Side-chain swaps in a nanobody against holo-[acyl-carrier-protein] synthase

The starting design is a 119-residue nanobody modelled against a mostly helical patch of bacterial holo-[acyl-carrier-protein] synthase. Every structure and verdict here is a computed view of the interface, and nothing is measured at the bench.

Target sequence: MTIFGTGIDLVEIKRFADVVDRFGERFLKRVFTESELAYCLSRPNFEMHLAARFAAKEAVSKALGTGWGSFSWRDIEVNNDPSGAPKVNLSGGAAKIFAESKGEGMLISISHTKDMAIAQAIIIKGKREEG

Starting design: QLQLVESGGGLVQPGGSLRLSCEASGFSVSRNQMYWYRQAPGKQRELVAFISSGGLTIYADSVKGRFTISRDNAKNTVYLQMNSLRPEDTAIYYCVTVRHDGPDDVRYWGKGTPVTVSS

Modelled complex:
Amino acid sequence: MTIFGTGIDLVEIKRFADVVDRFGERFLKRVFTESELAYCLSRPNFEMHLAARFAAKEAVSKALGTGWGSFSWRDIEVNNDPSGAPKVNLSGGAAKIFAESKGEGMLISISHTKDMAIAQAIIIKGKREEG
Amino acid sequence: QLQLVESGGGLVQPGGSLRLSCEASGFSVSRNQMYWYRQAPGKQRELVAFISSGGLTIYADSVKGRFTISRDNAKNTVYLQMNSLRPEDTAIYYCVTVRHDGPDDVRYWGKGTPVTVSS
Repeated sequence: MTIFGTGIDLVEIKRFADVVDRFGERFLKRVFTESELAYCLSRPNFEMHLAARFAAKEAVSKALGTGWGSFSWRDIEVNNDPSGAPKVNLSGGAAKIFAESKGEGMLISISHTKDMAIAQAIIIKGKREEG
Repeated sequence: QLQLVESGGGLVQPGGSLRLSCEASGFSVSRNQMYWYRQAPGKQRELVAFISSGGLTIYADSVKGRFTISRDNAKNTVYLQMNSLRPEDTAIYYCVTVRHDGPDDVRYWGKGTPVTVSS
């Protein structure tokens, strides 16, 4: 198993919330998918949840190594699996870049406090021990 | 006791308008994020409109440009102005809030107000 890329991003939740308040719905719909907004807006601390996904998108973008010019924010979708763990679904240009990198897996981790959100992304290649 | 009471639903022709009201008690709409959800027969509940305590508004793509969420803090009331109504807007509309209470999020739903759009 080989690590092909890593990315990490730290987001100050209050500053992110100020951006959201200033630019509003247009910004949110450009950055987040409908699924992400439905989940995050359903939570009482919705800005924290959005900031965490924003950090995850930045981390994934850094791990892909091409910057944002090659795909949109919404091409990187962060959802929770049934256990509550965050998972990434890539589409559009991000999926193409991932396929071209020969990456076989994308792992993310997210943590936050009241003030900060942090996300890490790791692109892996190589077969796991399953056939 | 936290309560949400919707009103203003009814039967309307396509292209018509309705204004829904949600009167809240037991909490302040100015300090809480507020929602309108709807549920059409045989479908899942879906978010229609959102307003944060800070005044940020978000709409489902299907209603953007036609619906407007607002609130009157003095009356502790949230509104949904629905214009250019279409048959697919037919649903029961619910006023909702969510509060963080201890370890859990608690969602509070009104009883709903029915809206029917048909010719």

Numbering runs sequentially along each chain, without an antibody scheme. In the binder's CDR2, F50, S52, L56 and I58 together cover target G24, E25, L28, L41 and F46. In CDR1, Q33 and Y35 hydrogen-bond to the target backbone from L41 to R43, while CDR3 gathers around target P44. Framework residues D61 and K64 form salt bridges with target K29 and E25, respectively.

Each candidate is made from the reference, the best design so far, and compared with it. All swaps are in the binder.

Q: Candidate 1 combines Q33F and Y59T. Q33 hydrogen-bonds to the backbone of target L41 and R43 and touches P44, while Y59 bonds through its own backbone to target E25 and K29. Is affinity gained or lost?

A: A large loss is predicted, and no reliable pose emerges. Phenylalanine cannot make glutamine's hydrogen bonds, though either swap could be responsible.

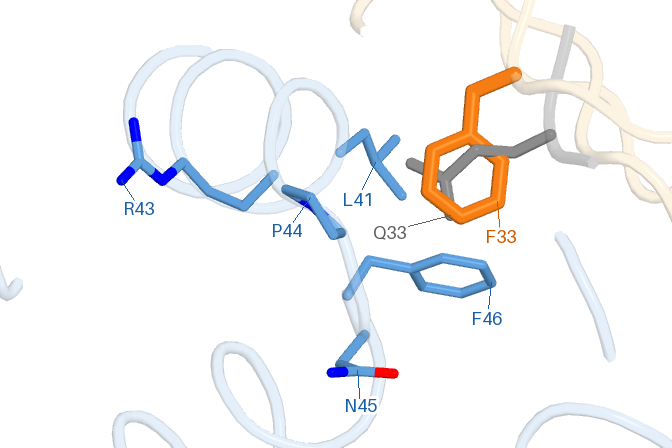
Q33F near target L41, R43 and P44, with the old side chain gray, the new one orange and target residues blue. Here and below, any dashes link polar atoms that lie close in one sampled model; a bond that most other predictions lack is treated as absent in the text.

Q: Candidate 2 pairs I58N with D105S. I58 rests against target E25, L28 and L41, and D105 in CDR3 forms a salt bridge with target R43 and touches P44. Is the pair favourable or unfavourable?

A: Strongly unfavourable in the prediction, with no dependable placement. Losing nonpolar packing, a charge pair or both could account for it.

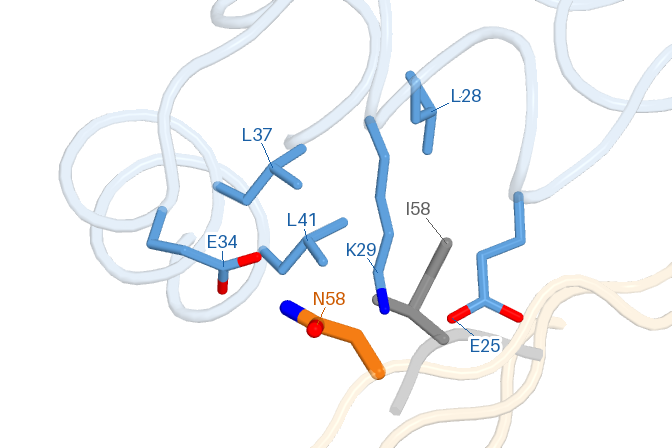
I58N beside target E25, L28 and L41.

Q: Candidate 3 carries Q33Y alone, replacing the amide that bonds to the backbone of target L41 and R43. Would you expect it to help?

A: No, it is expected to hinder engagement, and the pose is uncertain. A bulky ring probably cannot reproduce the amide's hydrogen-bond geometry.

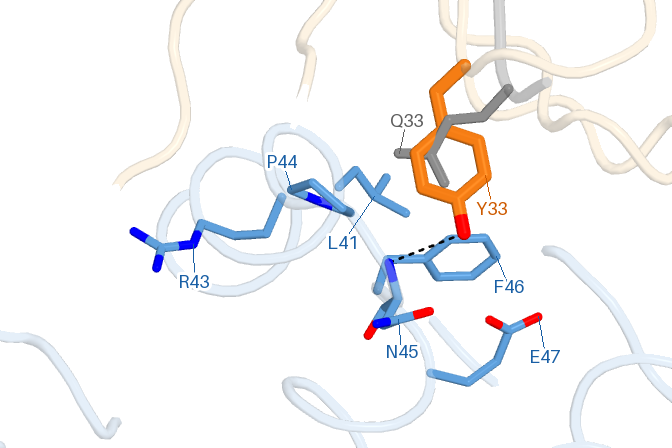
Q33Y with target L41, R43, P44 and F46.

Q: Candidate 4 is F50Y, adding a hydroxyl to the ring that lies against target L41 and F46. How should it rank?

A: Far below the reference in predicted binding, without a trustworthy pose. The hydroxyl may crowd this nonpolar contact or be buried without a partner.

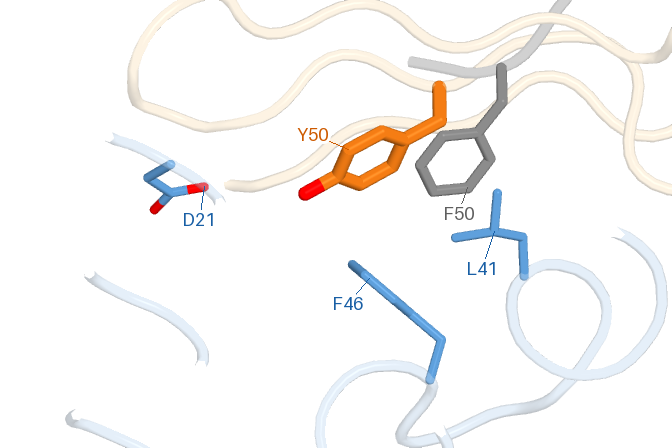
F50Y beside target L41 and F46.

Q: Candidate 5 joins F50A, at the contact with target L41 and F46, to D105S, at the salt bridge with target R43. Does it bind better?

A: No, it is predicted to bind far worse and cannot be placed with confidence. Alanine may leave a cavity, but neither swap is tested alone.

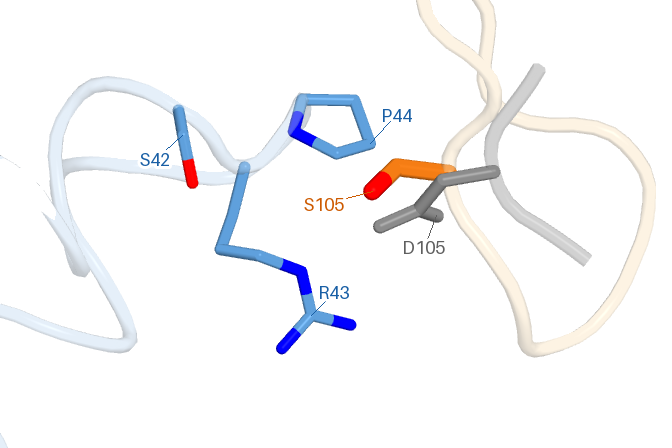
D105S near target S42, R43 and P44, with the variant laid onto the earlier design's pose.

Q: Candidate 6, Q33N, shortens the side chain that reaches target L41, R43 and P44. Does it gain or lose affinity?

A: Neither; predicted affinity is about the same, and the reference stays. N33 bonds to the backbone of target P44 instead, while binder Y35 loses its bond to target S42 and binder H100 leaves P44. A small amide seems to suit this loop where tyrosine does not.

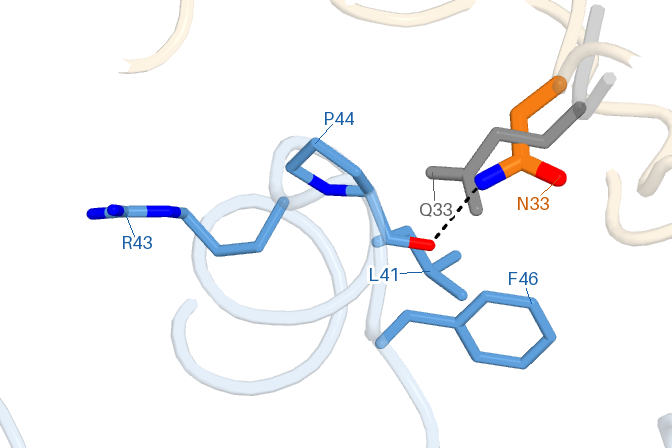
Q33N among target L41, R43, P44 and F46.

Q: Candidate 7 makes the swap L56R where leucine meets target G24 and F46. Is this favourable or unfavourable?

A: It is computed to be very unfavourable, with no convincing pose. A long, charged side chain is probably a poor match for this nonpolar spot.

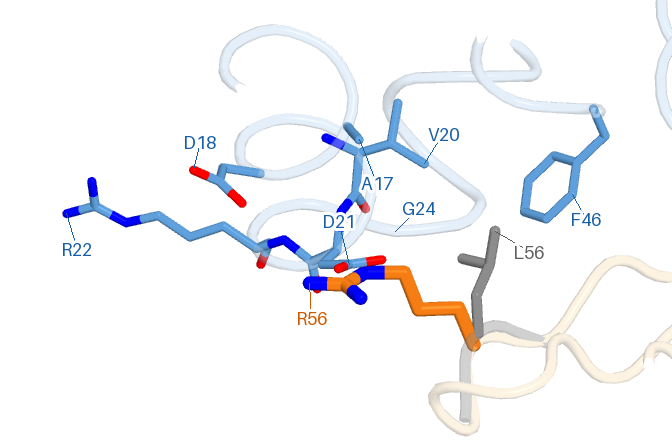
L56R near target V20, D21, G24 and F46, with the variant laid onto the earlier design's pose.

Q: Candidate 8 carries R107T in CDR3, where arginine hydrogen-bonds to the backbone of target S42. Should this help the binder engage?

A: No, engagement is predicted to suffer. The pose shifts, and T107 touches target P44. Binder Y35 trades its bond to target L41 for one to the N45 backbone and meets P44 and F46, while binder Q33 loses its bonds to L41 and R43. The longer side chain may help hold the original alignment.

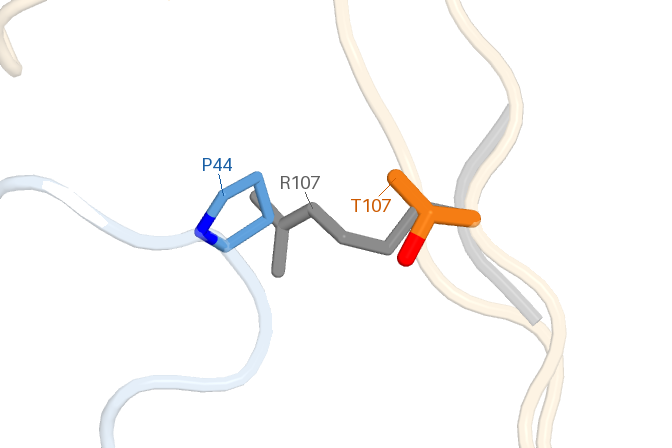
R107T beside target P44, with the old binder laid onto the new pose.

Q: Candidate 9, F50R, replaces the ring against target L41 and F46 with arginine. Where does it rank?

A: Far below the reference in the prediction, with its placement unresolved. Putting a charge against these hydrophobic residues is likely to be costly.

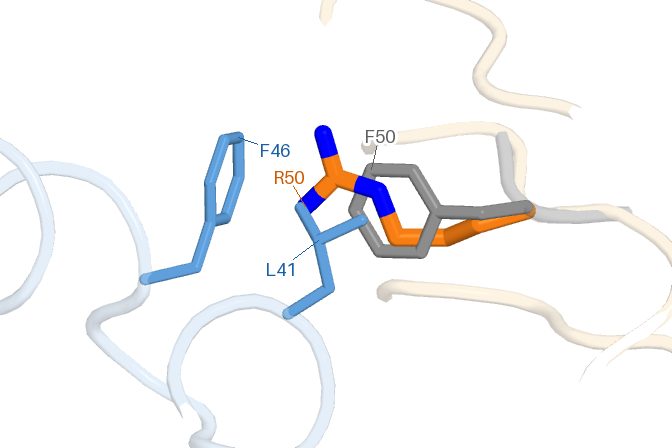
F50R near target L41 and F46, with the variant laid onto the earlier design's pose.

Q: Candidate 10 combines F50Y and Y59H. F50 contacts target L41 and F46, and the Y59 backbone bonds to target E25 and K29. Is binding better?

A: No, predicted binding is far worse, and no pose is reliable. F50Y causes a large drop by itself, so this says little about Y59H.

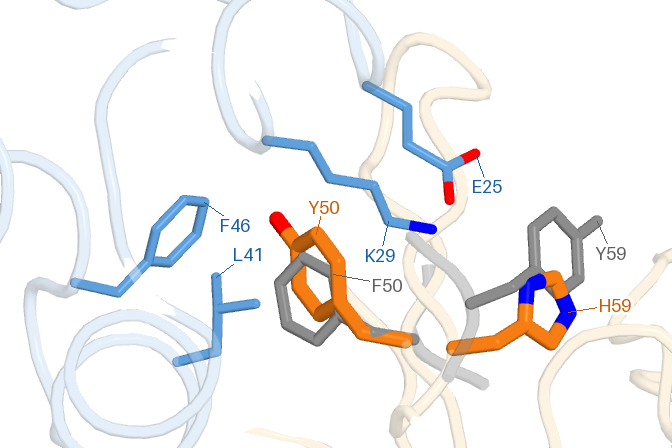
F50Y and Y59H with target E25, K29, L41 and F46.

Q: Candidate 11 pairs L56S, at the contact with target G24 and F46, with R107Y, at the bond to the target S42 backbone. Does affinity rise or fall?

A: Computed affinity falls sharply, and the binding geometry is uncertain. Serine gives up leucine's nonpolar surface, but its share of the loss cannot be separated from that of R107Y.

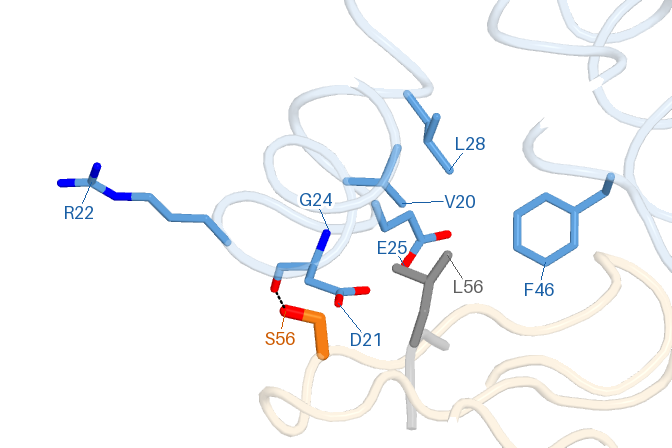
L56S near target V20, G24, L28 and F46.

Q: Candidate 12 has only L56T, at the leucine facing target G24 and F46. Is it favourable or unfavourable?

A: Unfavourable, as modelled, with no pose firm enough to interpret. Shorter and more polar, threonine probably covers this patch less well.

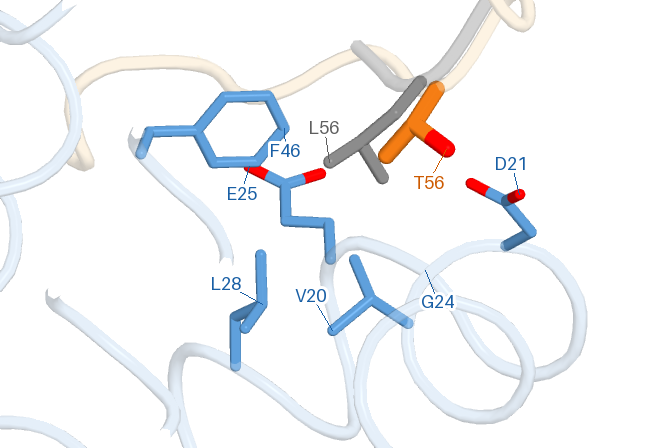
L56T beside target V20, G24, L28 and F46.

Q: Candidate 13 introduces I58Y where isoleucine lies against target E25, L28 and L41. Would you expect it to help?

A: Yes, it is predicted to help, and this becomes the reference. Y58 keeps target E25 and L41, leaves L28 and reaches K29 and L37. Binder Q33 also meets target F46, and binder D61 gains packing and a bond from its backbone to target E34. The larger ring appears to fill the space between the helices more fully.

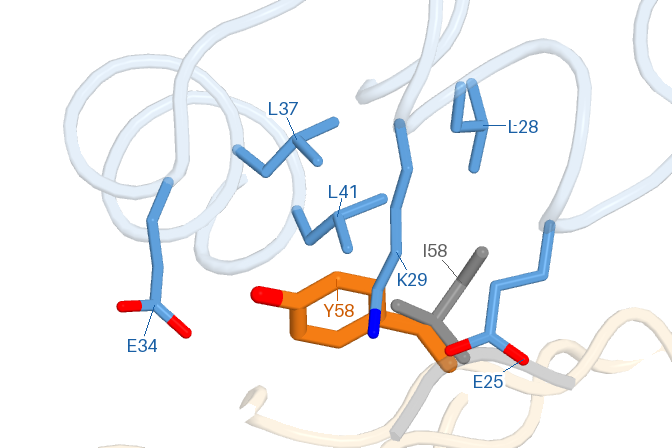
I58Y among target E25, L28, K29, L37 and L41.

Q: Candidate 14 adds R107K to the I58Y design, where arginine touches target S42 and bonds to its backbone. How should it rank?

A: Above the reference in predicted binding, so R107K is carried forward. K107 only grazes S42, and binder Y35 loses its bond to that residue, so the contacts do not explain the gain. Unlike threonine, lysine keeps a long, positive side chain, which may be why it is tolerated.

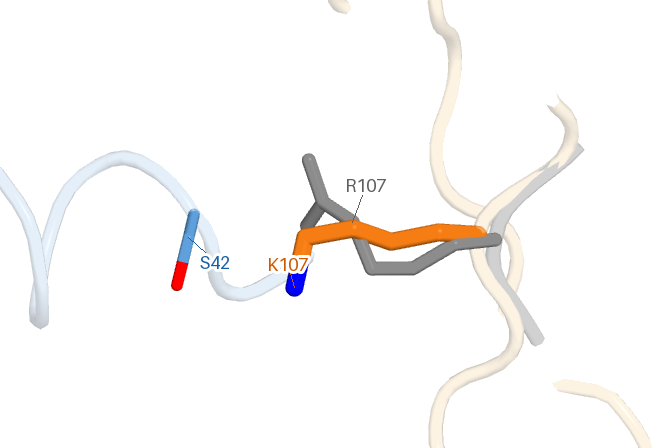
R107K beside target S42.

Q: Candidate 15 is L56N. In the current reference, this leucine nestles among target V20, G24, L28 and F46. Does the variant bind better?

A: No, it is predicted to bind far worse. N56 hydrogen-bonds to target D21 but loses the packing, and the polar contact apparently cannot repay that loss.

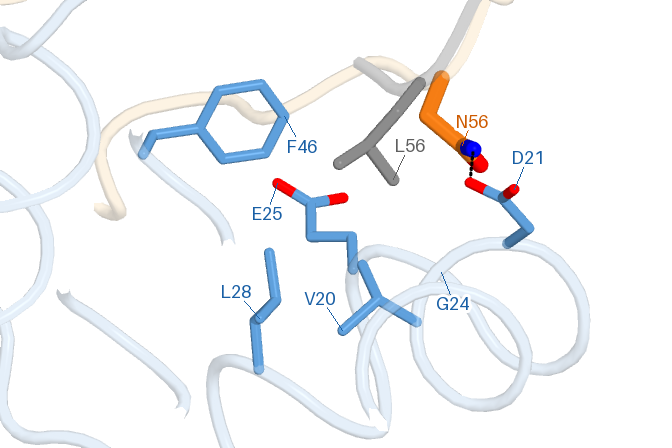
L56N with target V20, D21, G24, L28 and F46.

Q: Candidate 16, Y59W, enlarges a CDR2 residue whose backbone bonds to target E25 and K29. Is affinity gained or lost?

A: The predicted loss is large. W59 keeps those bonds and presses against target E25, but binder Y58 and K64 lose their contacts with E25, including the salt bridge. The bigger ring seems to displace useful neighbours.

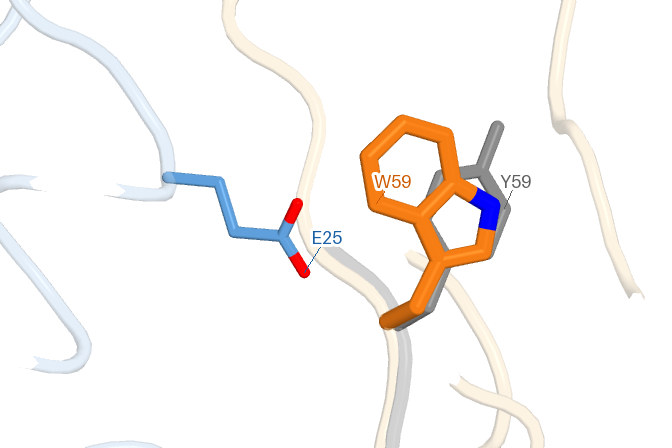
Y59W beside target E25.

Q: Candidate 17 combines G54K in CDR2 with H100Q in CDR3. G54 has no consistent target contact, and H100 only brushes target P44. Is the pair favourable or unfavourable?

A: Favourable in the prediction, and both swaps enter the reference. K54 forms a salt bridge with target D21, and Q100 settles against P44. Either contact could contribute, and no candidate separates them.

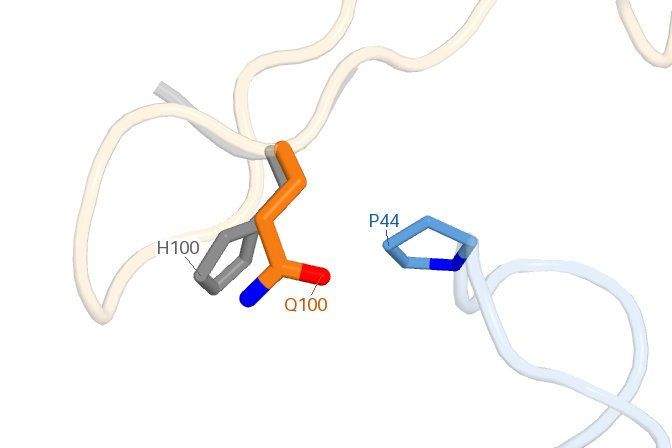
H100Q beside target P44.

Q: Candidate 18 makes the swap Q100W, at the glutamine resting on target P44. Would you expect it to help?

A: No, predicted engagement seems unaffected, so Q100 stays. W100 touches target N45 as well as P44, which suggests that extra surface here adds little.

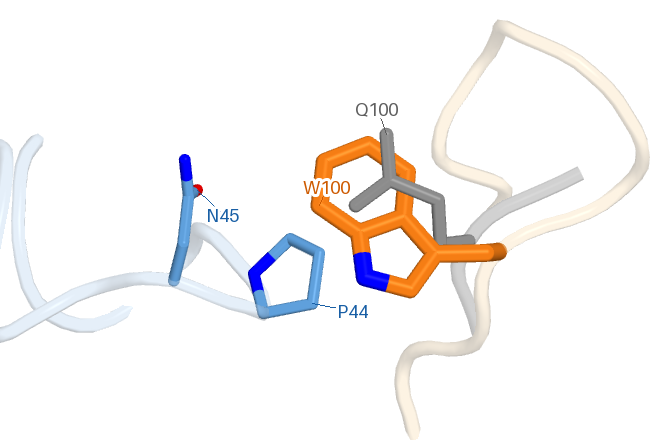
Q100W with target P44 and N45.

The best design overall is candidate 17, which carries G54K, I58Y, H100Q and R107K. It ranks far above the start in predicted binding, and its interface is modelled with confidence.

Final design: QLQLVESGGGLVQPGGSLRLSCEASGFSVSRNQMYWYRQAPGKQRELVAFISSKGLTYYADSVKGRFTISRDNAKNTVYLQMNSLRPEDTAIYYCVTVRQDGPDDVKYWGKGTPVTVSS

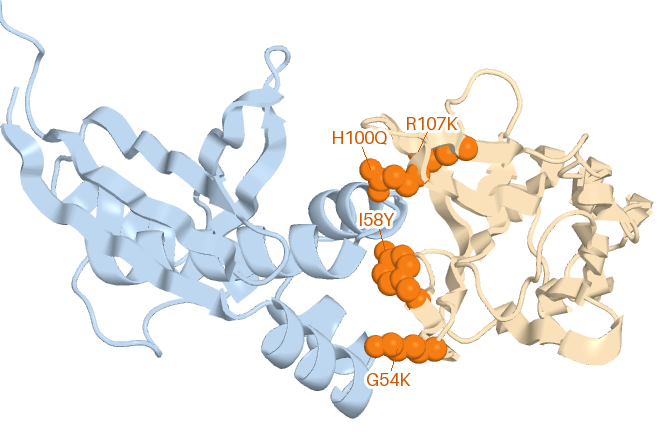
The whole final complex, with the target pale blue, the binder pale orange and the side chains that differ from the start as orange spheres.

For this target, the predictions favour a nonpolar centre supplied by CDR2. That means phenylalanine at binder position 50 against target L41 and F46, leucine at 56 against target V20, G24 and F46, and tyrosine at 58 spanning target E25, K29, L37 and L41. Beside this centre, they favour an amide at binder position 33, which joins Y35 in bonding to the target backbone.

Around the edge, the best design pairs binder K54, D61, K64 and D105 with target D21, K29, E25 and R43, respectively, although no single swap at those positions tests their worth. Lysine is preferred at binder position 107, and either glutamine or tryptophan serves at 100.

The predictions argue against polar or charged replacements at binder positions 50 and 56, an aromatic ring at 33, threonine at 107 and tryptophan at 59. A new contact is no guarantee of better predicted binding, especially when it costs existing packing or a neighbour's salt bridge.